# Tuning a nanobody against GrpE

The target is the protein GrpE from Alphaproteobacteria.

Target sequence: MIGCSMSKNKDDELGDIDIEINVDKEDVNEEQPDILQLTNLAKKIEEQEGIISGLKNEKLVARADAVNANKRADKRIADSTRYANTNICKSLLDVSDNLKRAIISIPDEFIDHEVVKKLVTGVQMTSKELTNVLEVNGVKKIKSLHEKFDPNIHQAIQKVDTEEYEPGIVIEVIQDGFMIFDRLLRPAMVTVSQKPSKE

Starting nanobody, numbered sequentially rather than by an antibody scheme: QVQLVESGGGLVQAEGSLRLSCLVSGDSDSFNNVGWYRQAPGKQREFVARIEARGITKYADSVRGRFTISKDNSKKTLYLQMGSLQPEDTAVYYCRLIEYGWYWGQGTQVTVSS

The predicted pose of the binder on its target:
């Protein structure tokens, strides 16, 4: 029984409740039909009120479920949109690294060569613009040097014995790490301090 | 803002030694690729030595075996130990953050007298 139209209208009154009780024919014979019919109608009304109450509860539960499902869907859509560019941004980090590598790979005998100097300036401007594009898309460099090592955002590739730092401090950043908004895009590859083994 | 401050230059006799320092201060996450360069009066700037991540070093042929580059990551300080100095080593010595392109310190004068 699916009276979906029972959902909201009601209180809606509609006067359709006037179920016409047709007693004129069957009653003719008995005096007690009026009392028996009133008892049966009262019983039926009570049954219908119980059914209505149950359906109202089911309707409320269904509405709550639908609202919650929509909220979950909206959150998933918002997250999908917010992070849609994650894979391309991650790939662009390699391009950014290679631009920096290009600068450091220039042979040292060219340090005062005017044509090479102009080329390096162009590469630096390109690298800076790529960094700006990444930042506009929510990509930010992880501040790592001299911070406490955090395995959630750092990857230790080397440990060095030292007494100048507490154990577990980042003392060198080999490759920059990045976040995209509040998610890890790439961990920073770092060297971490440790306590000398001798006592 | 990142700053480079060279020190340790001065007047020294031939065959003498000096140790140059370069302090990198400011908000820099990069100390992986740093080097020393020099400029003699009337000449173009030339490469002396560089040190890269994980301690990889390179030297100009003119200083190989006489100079030693090193760095201290915790102090963000670059060093150049210069031995067996000759008058031809007379120059202003600059330290450089190589990844920053043409980003130089103010330089420190080294003068080697005969």
């Amino acid at each position: 029984m699916i009276g979906c139209s029972m959902s909201k209208n009601k209180d809606d009154e509609l006067g359709d409740i006037d179920i016409e009780i047709n007693v004129d024919k069957e009653d003719v014979n008995e005096e007690q039909p009026d009392i028996l019919q009133l008892t049966n109608l009262a019983k039926k009304i009570e049954e219908q009120e119980g059914i209505i109450s149950g359906l109202k509860n089911e309707k409320l539960v269904a509405r709550a479920d639908a609202v919650n499902a929509n909220k979950r869907a909206d959150k998933r859509i918002a997250d999908s949109t917010r992070y849609a560019n994650t894979n391309i941004c991650k790939s662009l980090l390699d391009v950014s690294d290679n631009l920096k590598r290009a600068i450091i790979s220039i042979p040292d005998e060219f340090i005062d060569h005017e044509v090479v100097k102009k080329l390096v300036t162009g590469v630096q401007m390109t690298s800076k613009e790529l960094t700006n594009v990444l930042e506009v898309n929510g990509v930010k460099k992880i501040k790592s040097l001299h911070e406490k090592f955090d395995p959630n955002i750092h990857q230790a590739i080397q440990k060095v014995d030292t007494e100048e730092y507490e154990p577990g401090i980042v003392i060198e950043v080999i490759q920059d790490g990045f976040m995209i908004f509040d998610r890890l895009l790439r961990p920073a590859m770092v060297t971490v301090s440790q306590k000398p083994s001798k006592e | 803002q990142v700053q480079l401050v060279e020190s340790g230059g001065g007047l020294v006799q031939a065959e003498g030694s000096l140790r140059l320092s370069c302090l990198v201060s400011g908000d820099s996450d990069s100390f992986n690729n740093v080097g020393w360069y020099r400029q003699a009066p009337g000449k173009q700037r030339e490469f002396v030595a560089r040190i890269e991540a994980r301690g990889i070093t390179k030297y100009a042929d003119s200083v190989r075996g006489r100079f030693t580059i090193s760095k201290d990551n915790s102090k963000k300080t670059l060093y150049l130990q210069m031995g067996s100095l000759q008058p031809e080593d007379t120059a202003v010595y600059y330290c450089r953050l190589i990844e920053y392109g043409w980003y130089w310190g103010q330089g420190t004068q080294v003068t080697v007298s005969s």

Every structure and binding effect described here is a computed prediction, not a measurement.

## 1. Asn32Asp

Q: The nanobody's Asn32, in CDR1, hydrogen-bonds to the backbone of GrpE Val173. What does aspartate do there?

A: It brings a large predicted loss, with no reliable bound pose. Aspartate lacks the amide's hydrogen-bond donor, which that contact may need. The starting design remains the parent, the best so far and the base for each candidate.

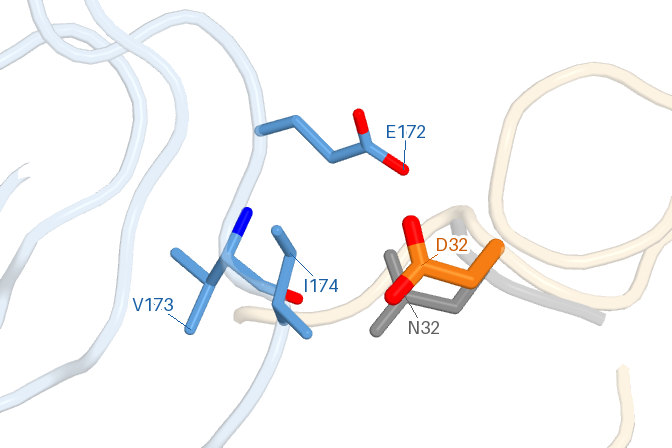
Asn32Asp beside GrpE Glu172, Val173 and Ile174, with the old side chain gray, the new one orange and target residues blue. Only one of the repeated predictions is pictured each time, with dashes for its possible hydrogen bonds; some don't hold up in repeat predictions, and the text doesn't count them.

## 2. Arg54Thr

Q: Arg54, in CDR2, grazes GrpE Ile157, Gln158, Glu172 and Ile174. How does threonine compare?

A: It is expected to hurt badly and is dropped. The complex becomes uncertain, perhaps because a side chain branched next to the backbone distorts the loop.

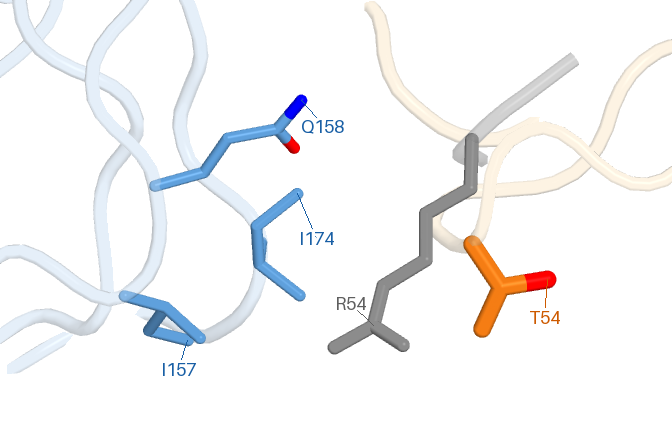
Arg54Thr near GrpE Ile157, Gln158 and Ile174.

## 3. Gly101Asp

Q: Gly101, in CDR3, brushes GrpE Ile103, Val120 and Gln124. What if it becomes aspartate?

A: A predicted loss follows, so glycine stays. Asp101 only skims Gln124. The nanobody's Arg45 gains a salt bridge, but Arg50 and Trp102 lose hydrogen bonds to the target backbone, suggesting a shifted fit.

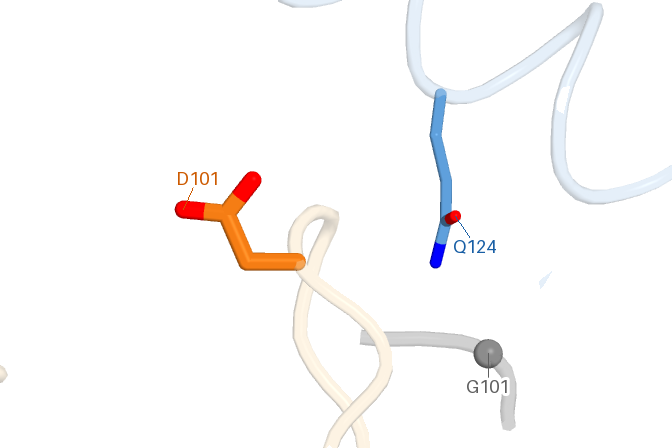
Gly101Asp by GrpE Gln124, with the parent overlaid on the new pose.

## 4. Arg96Trp

Q: Arg96, in CDR3, rests against GrpE Ile111. Does tryptophan suit that spot?

A: The substitution is expected to hurt and is set aside. Trp96 still meets Ile111, but contacts elsewhere disappear, including nanobody Lys71's salt bridge to GrpE Glu172. The bulky ring may nudge the binder out of position.

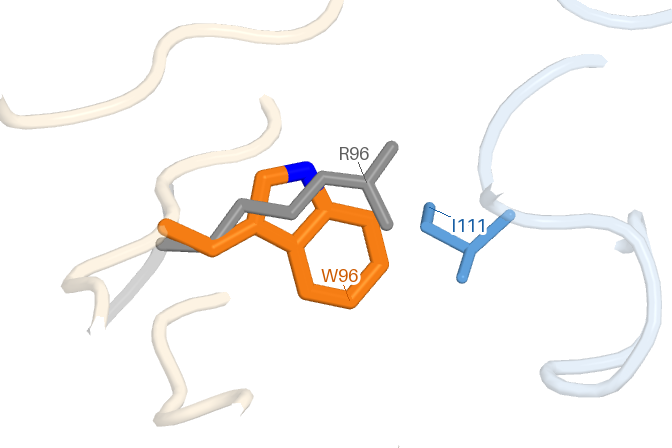
Arg96Trp next to GrpE Ile111.

## 5. Arg96Tyr/Ile98Leu

Q: In CDR3, Arg96 contacts GrpE Ile111, and Ile98 contacts GrpE Ile104. What happens with tyrosine and leucine?

A: The predicted loss is large, and the parent stands. No convincing pose emerges. Both substitutions reshape side chains facing a hydrophobic patch, so either could be responsible.

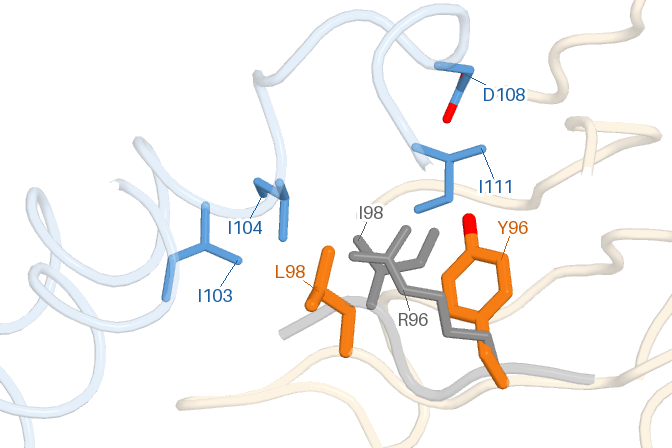
Arg96Tyr/Ile98Leu on the parent's pose, with GrpE Ile103, Ile104, Asp108 and Ile111.

## 6. Ala53Val

Q: Ala53, in CDR2, lightly touches GrpE Glu172 and Ile174. What does valine's extra bulk do?

A: Predicted binding is essentially unchanged, so alanine stays. Val53 packs against Ile174, but this small hydrophobic contact seems to add little.

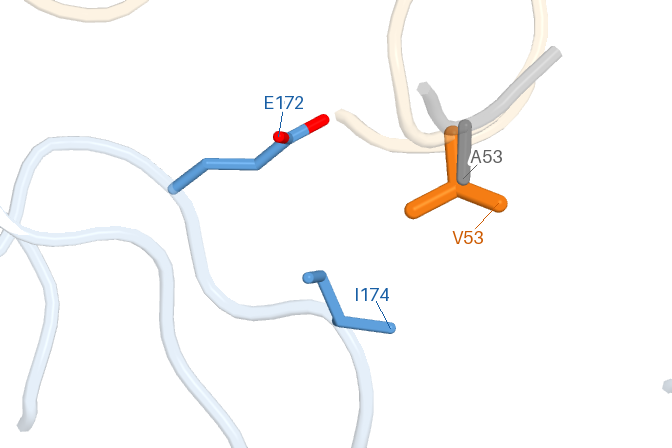
Ala53Val beside GrpE Glu172 and Ile174.

## 7. Asn33His/Glu99Phe

Q: Asn33 in CDR1 and Glu99 in CDR3 both lie against GrpE Ile104. How do two aromatic rings fare?

A: They give a predicted gain, and this becomes the parent. His33 keeps the Ile104 contact, while Phe99 merely grazes GrpE Lys141. In the nanobody framework, Tyr37 adds packing against GrpE Asp108, and Arg45 engages GrpE Ile111 and Asp112, although some backbone hydrogen bonds go. A closer framework fit may explain the gain, which cannot be assigned to either substitution alone.

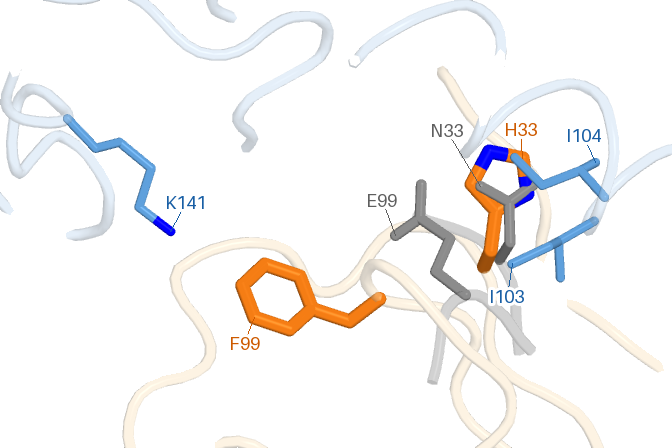
Asn33His/Glu99Phe with GrpE Ile103, Ile104 and Lys141.

## 8. Gly101Pro

Q: CDR3's Gly101 now skims GrpE Ile103 and Gln124. What is proline's effect?

A: It is expected to hurt greatly and is discarded. The binder cannot be placed reliably, possibly because proline's rigid ring forbids a backbone shape that glycine allows.

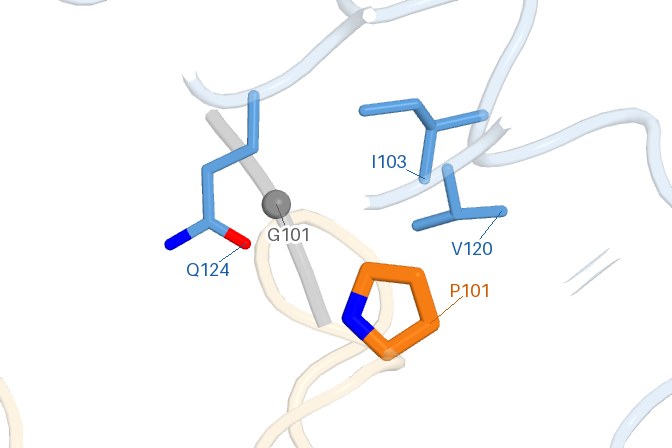
Gly101Pro on the parent's pose, near GrpE Ile103, Val120 and Gln124.

## 9. Ser30Tyr/Arg50Gly/Ala53Gly/Gly101Ser

Q: Arg50, in CDR2, forms a salt bridge with GrpE Asp108. Ser30 in CDR1 brushes GrpE Val173, and Ala53 and Gly101 make similarly faint contacts. What if all four change?

A: A large predicted loss leaves the parent in place. No dependable pose remains. Removing the salt bridge is a plausible cause, though the other substitutions may contribute.

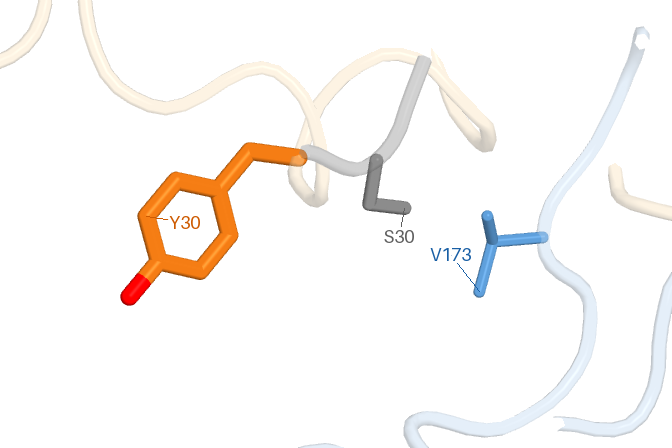
Ser30Tyr on the parent's pose, beside GrpE Val173.

## 10. Tyr100Val

Q: Tyr100, in CDR3, leans on GrpE Lys100 and Ser127 and hydrogen-bonds to GrpE Asp176. Can valine take its place?

A: Valine is expected to hurt severely and is not kept. The pose is unresolved, so the cause could be lost polar contacts or branching that strains the loop.

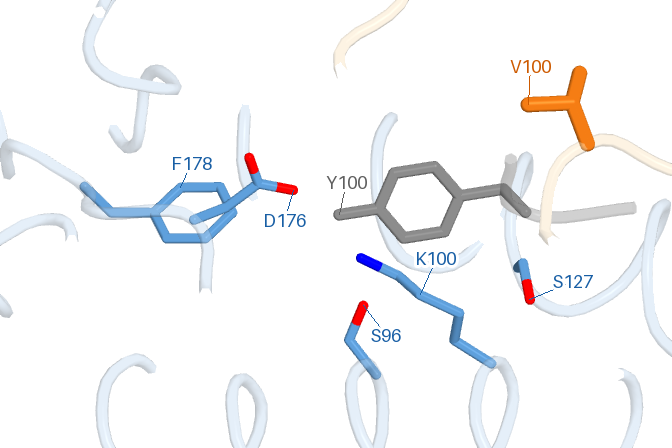
Tyr100Val on the parent's pose, with GrpE Lys100, Ser127 and Asp176.

## 11. Ala53Arg/Arg54His/Ile98Tyr/Trp102Ile

Q: In CDR2, Ala53 grazes GrpE Glu172, to which Arg54's backbone hydrogen-bonds. In CDR3, Ile98 meets GrpE Ile104, and Trp102 nestles among GrpE Ile103, Ile106, Ile111 and Val120. What does replacing them together do?

A: The candidate is dropped after a large predicted loss, with no credible pose. Isoleucine probably cannot cover tryptophan's broad hydrophobic footprint, but that substitution is not isolated.

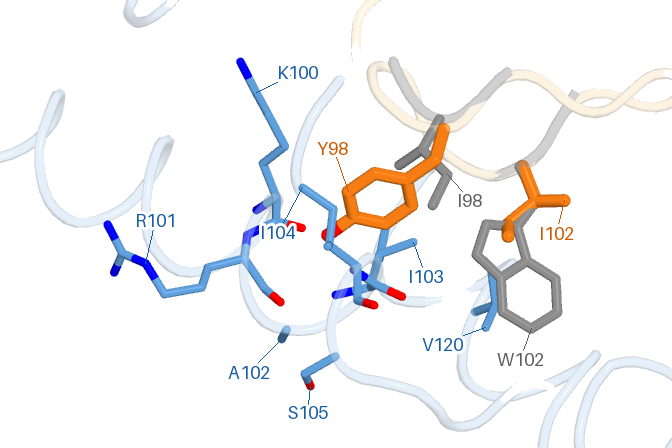
Ile98Tyr/Trp102Ile on the parent's pose, near GrpE Ile103, Ile104 and Val120.

## 12. Tyr100Ile

Q: How does isoleucine do in place of CDR3's Tyr100, which contacts GrpE Lys100, Ser127 and Asp176?

A: It produces a large predicted loss, and the parent holds. Ile100 packs against GrpE Lys100 and Gln124, and its backbone hydrogen-bonds to the latter, but the Asp176 bond is gone. Together with valine, this suggests that greasy, beta-branched side chains fit poorly here.

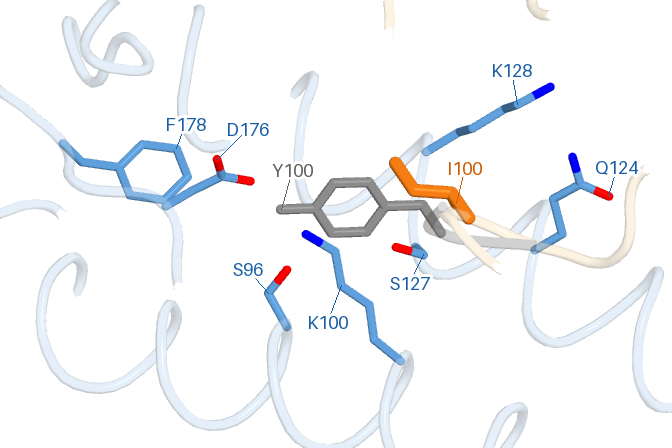
Tyr100Ile among GrpE Lys100, Gln124, Ser127 and Asp176.

## 13. Arg54Tyr/Gly101Ser

Q: Arg54 bonds through its backbone to GrpE Glu172, while Gly101 brushes GrpE Ile103 and Gln124. What do tyrosine and serine bring?

A: The pair is expected to hurt badly and is discarded. There is no trustworthy pose to explain why, though position 101 may again be missing glycine's flexibility.

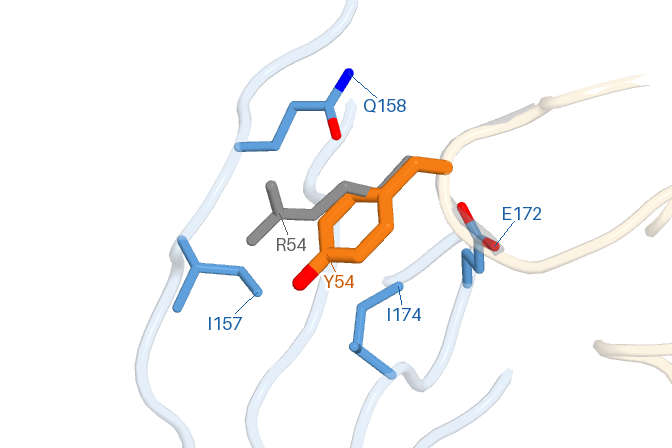
Arg54Tyr near GrpE Ile157, Gln158, Glu172 and Ile174.

## 14. Asp27Gly/Ile98Leu/Tyr100Phe/Trp102Tyr

Q: Asp27, in CDR1, just reaches GrpE Lys141. In CDR3, Ile98 and Trp102 cover the target's isoleucine patch, and Tyr100 bonds to GrpE Asp176. How do a glycine and three conservative swaps fare?

A: They add up to a large predicted loss and are not retained. The binding mode is unclear, but even similar side chains may disturb closely fitted packing.

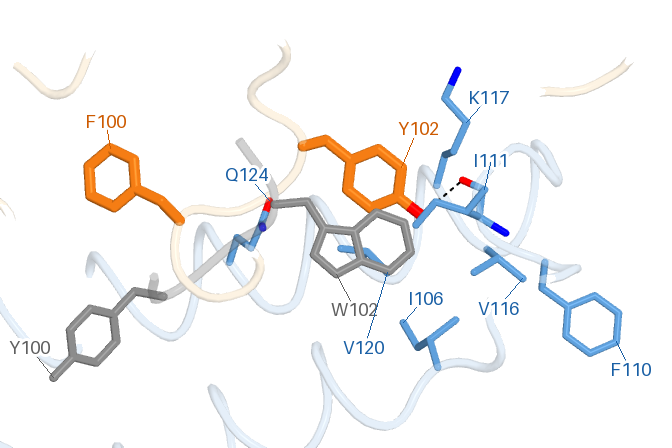
Tyr100Phe/Trp102Tyr with GrpE Ile106, Ile111, Val120 and Gln124.

## 15. Asp29Ser/Phe99Trp/Tyr100Phe/Tyr103Arg

Q: CDR1's Asp29 hydrogen-bonds to the backbone of GrpE Ser144 and Leu145. In CDR3, Phe99 skims GrpE Lys141, while Tyr100 and Tyr103 bond to GrpE Asp176 and Gln124, respectively. What follows from changing all four?

A: Predicted binding falls steeply, so the parent stays. No pose is reliable, perhaps because three hydrogen-bonding residues change at once.

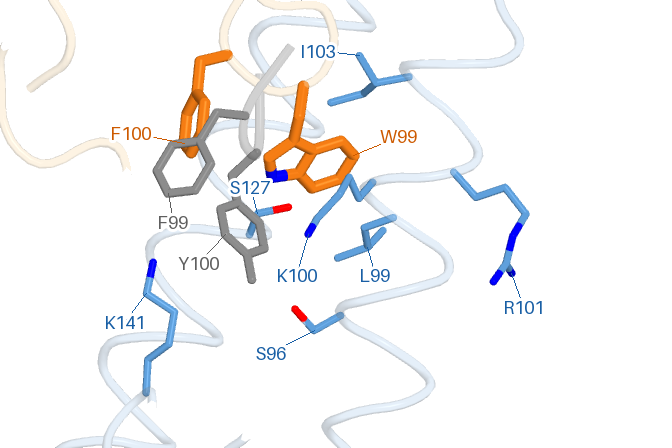
Phe99Trp/Tyr100Phe on the parent's pose, near GrpE Lys100, Ile103, Ser127 and Lys141.

## 16. Arg54Leu/Phe99Glu

Q: Arg54's backbone bonds to GrpE Glu172, and Phe99 grazes GrpE Lys141. What about leucine at 54 with glutamate restored at 99?

A: The prediction is about level, and the parent is kept. Leu54 preserves the bond and packs against GrpE Ile174, while Glu99 returns to GrpE Ile104. The framework contacts gained in candidate 7 vanish as others form, so the effects may cancel. Arginine's charge appears dispensable at 54.

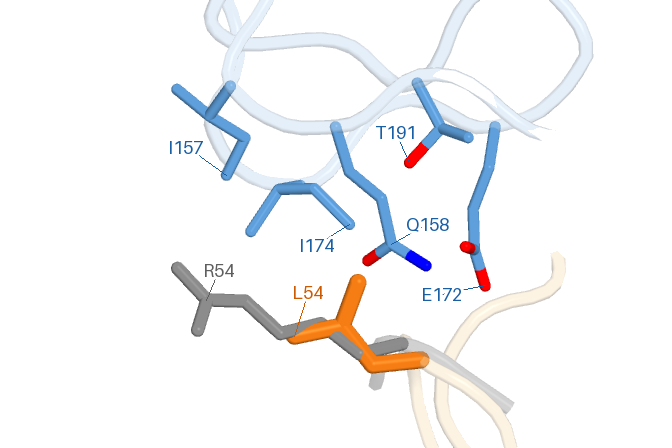
Arg54Leu beside GrpE Ile157, Gln158, Glu172 and Ile174.

## 17. Tyr100Asn

Q: Tyr100 still contacts GrpE Lys100, Ser127 and Asp176. What does asparagine do at this CDR3 position?

A: It is expected to help and joins the parent. Asn100 only brushes GrpE Ile103, Gln124, Ser127 and Lys128, but the nanobody's Ile98 gains packing against Ile103. A small polar residue without beta-branching may let the loop settle better.

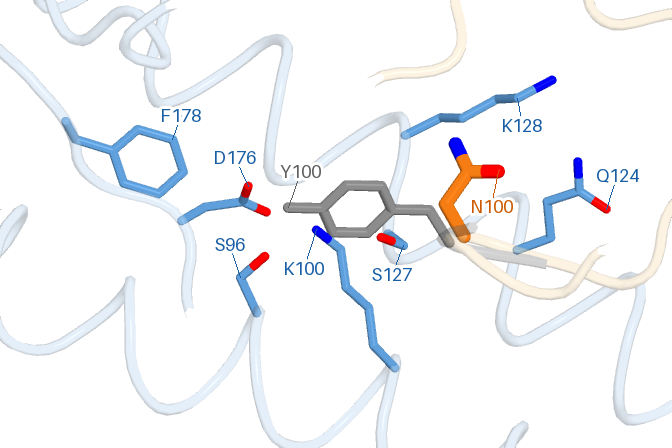
Tyr100Asn among GrpE Lys100, Gln124, Ser127, Lys128 and Asp176.

## 18. Arg50Lys/Arg54Leu/Gly55Ser/Phe99Trp

Q: In CDR2, Arg50 pairs with GrpE Asp108, Arg54's backbone bonds to GrpE Glu172, and Gly55 skims that glutamate. CDR3's Phe99 now grazes GrpE Lys100. How does this combination fare?

A: A predicted gain makes it the new parent. Lys50 keeps the salt bridge, and the nanobody's Arg96 adds another to Asp108. Leu54 retains the backbone bond and packs against GrpE Ile174, while Ser55 and Trp99 touch only lightly. Added charge pairing and packing are plausible reasons, though no single substitution can be credited.

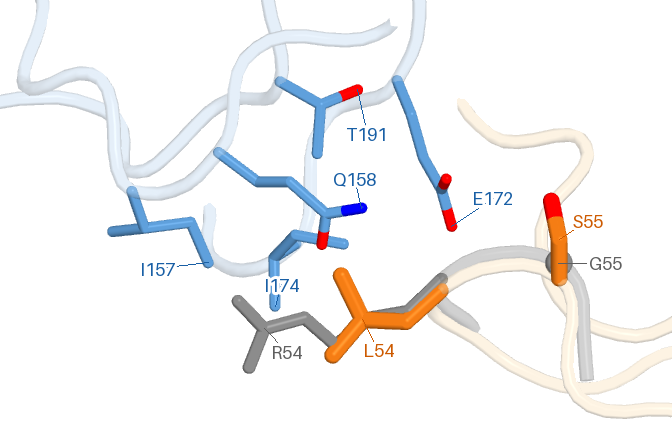
Arg54Leu/Gly55Ser with GrpE Ile157, Gln158, Glu172 and Ile174.

## What GrpE wants from a binder

Candidate 18 is the best overall, a large predicted gain over the start with a confidently modelled interface. It carries Asn33His/Arg50Lys/Arg54Leu/Gly55Ser/Glu99Trp/Tyr100Asn.

Final sequence: QVQLVESGGGLVQAEGSLRLSCLVSGDSDSFNHVGWYRQAPGKQREFVAKIEALSITKYADSVRGRFTISKDNSKKTLYLQMGSLQPEDTAVYYCRLIWNGWYWGQGTQVTVSS

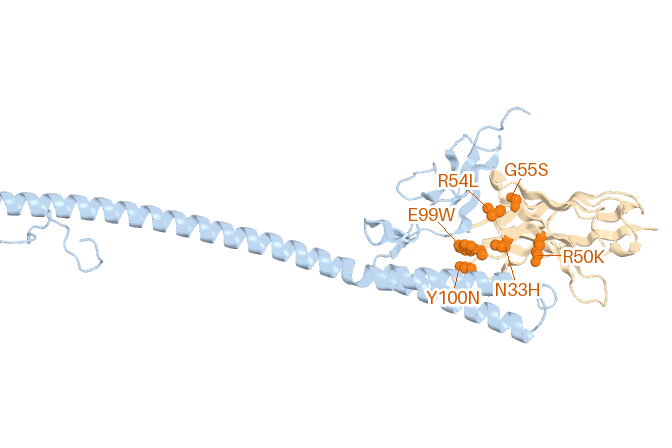
The final complex, with GrpE pale blue, the nanobody pale orange and substituted side chains as orange spheres.

The predictions favor hydrophobic cover for GrpE Ile103, Ile104, Ile106, Ile111 and Val120, supplied chiefly by the nanobody's His33, Ile98, Trp102 and Trp104. They also favor positive partners for the neighboring acids: Lys50 and Arg96 for GrpE Asp108, and Arg45 for GrpE Asp112. Along the target strand from Glu172 to Ile174, the preferred binder has an amide at 32 and leucine at 54.

Within CDR3, the predictions favor small, polar asparagine at 100 and glycine at 101. They argue against aspartate at 32, threonine at 54, tryptophan at 96, and valine or isoleucine at 100. Replacing Ile98 or Trp102 also looks risky, although that evidence comes only from combined substitutions.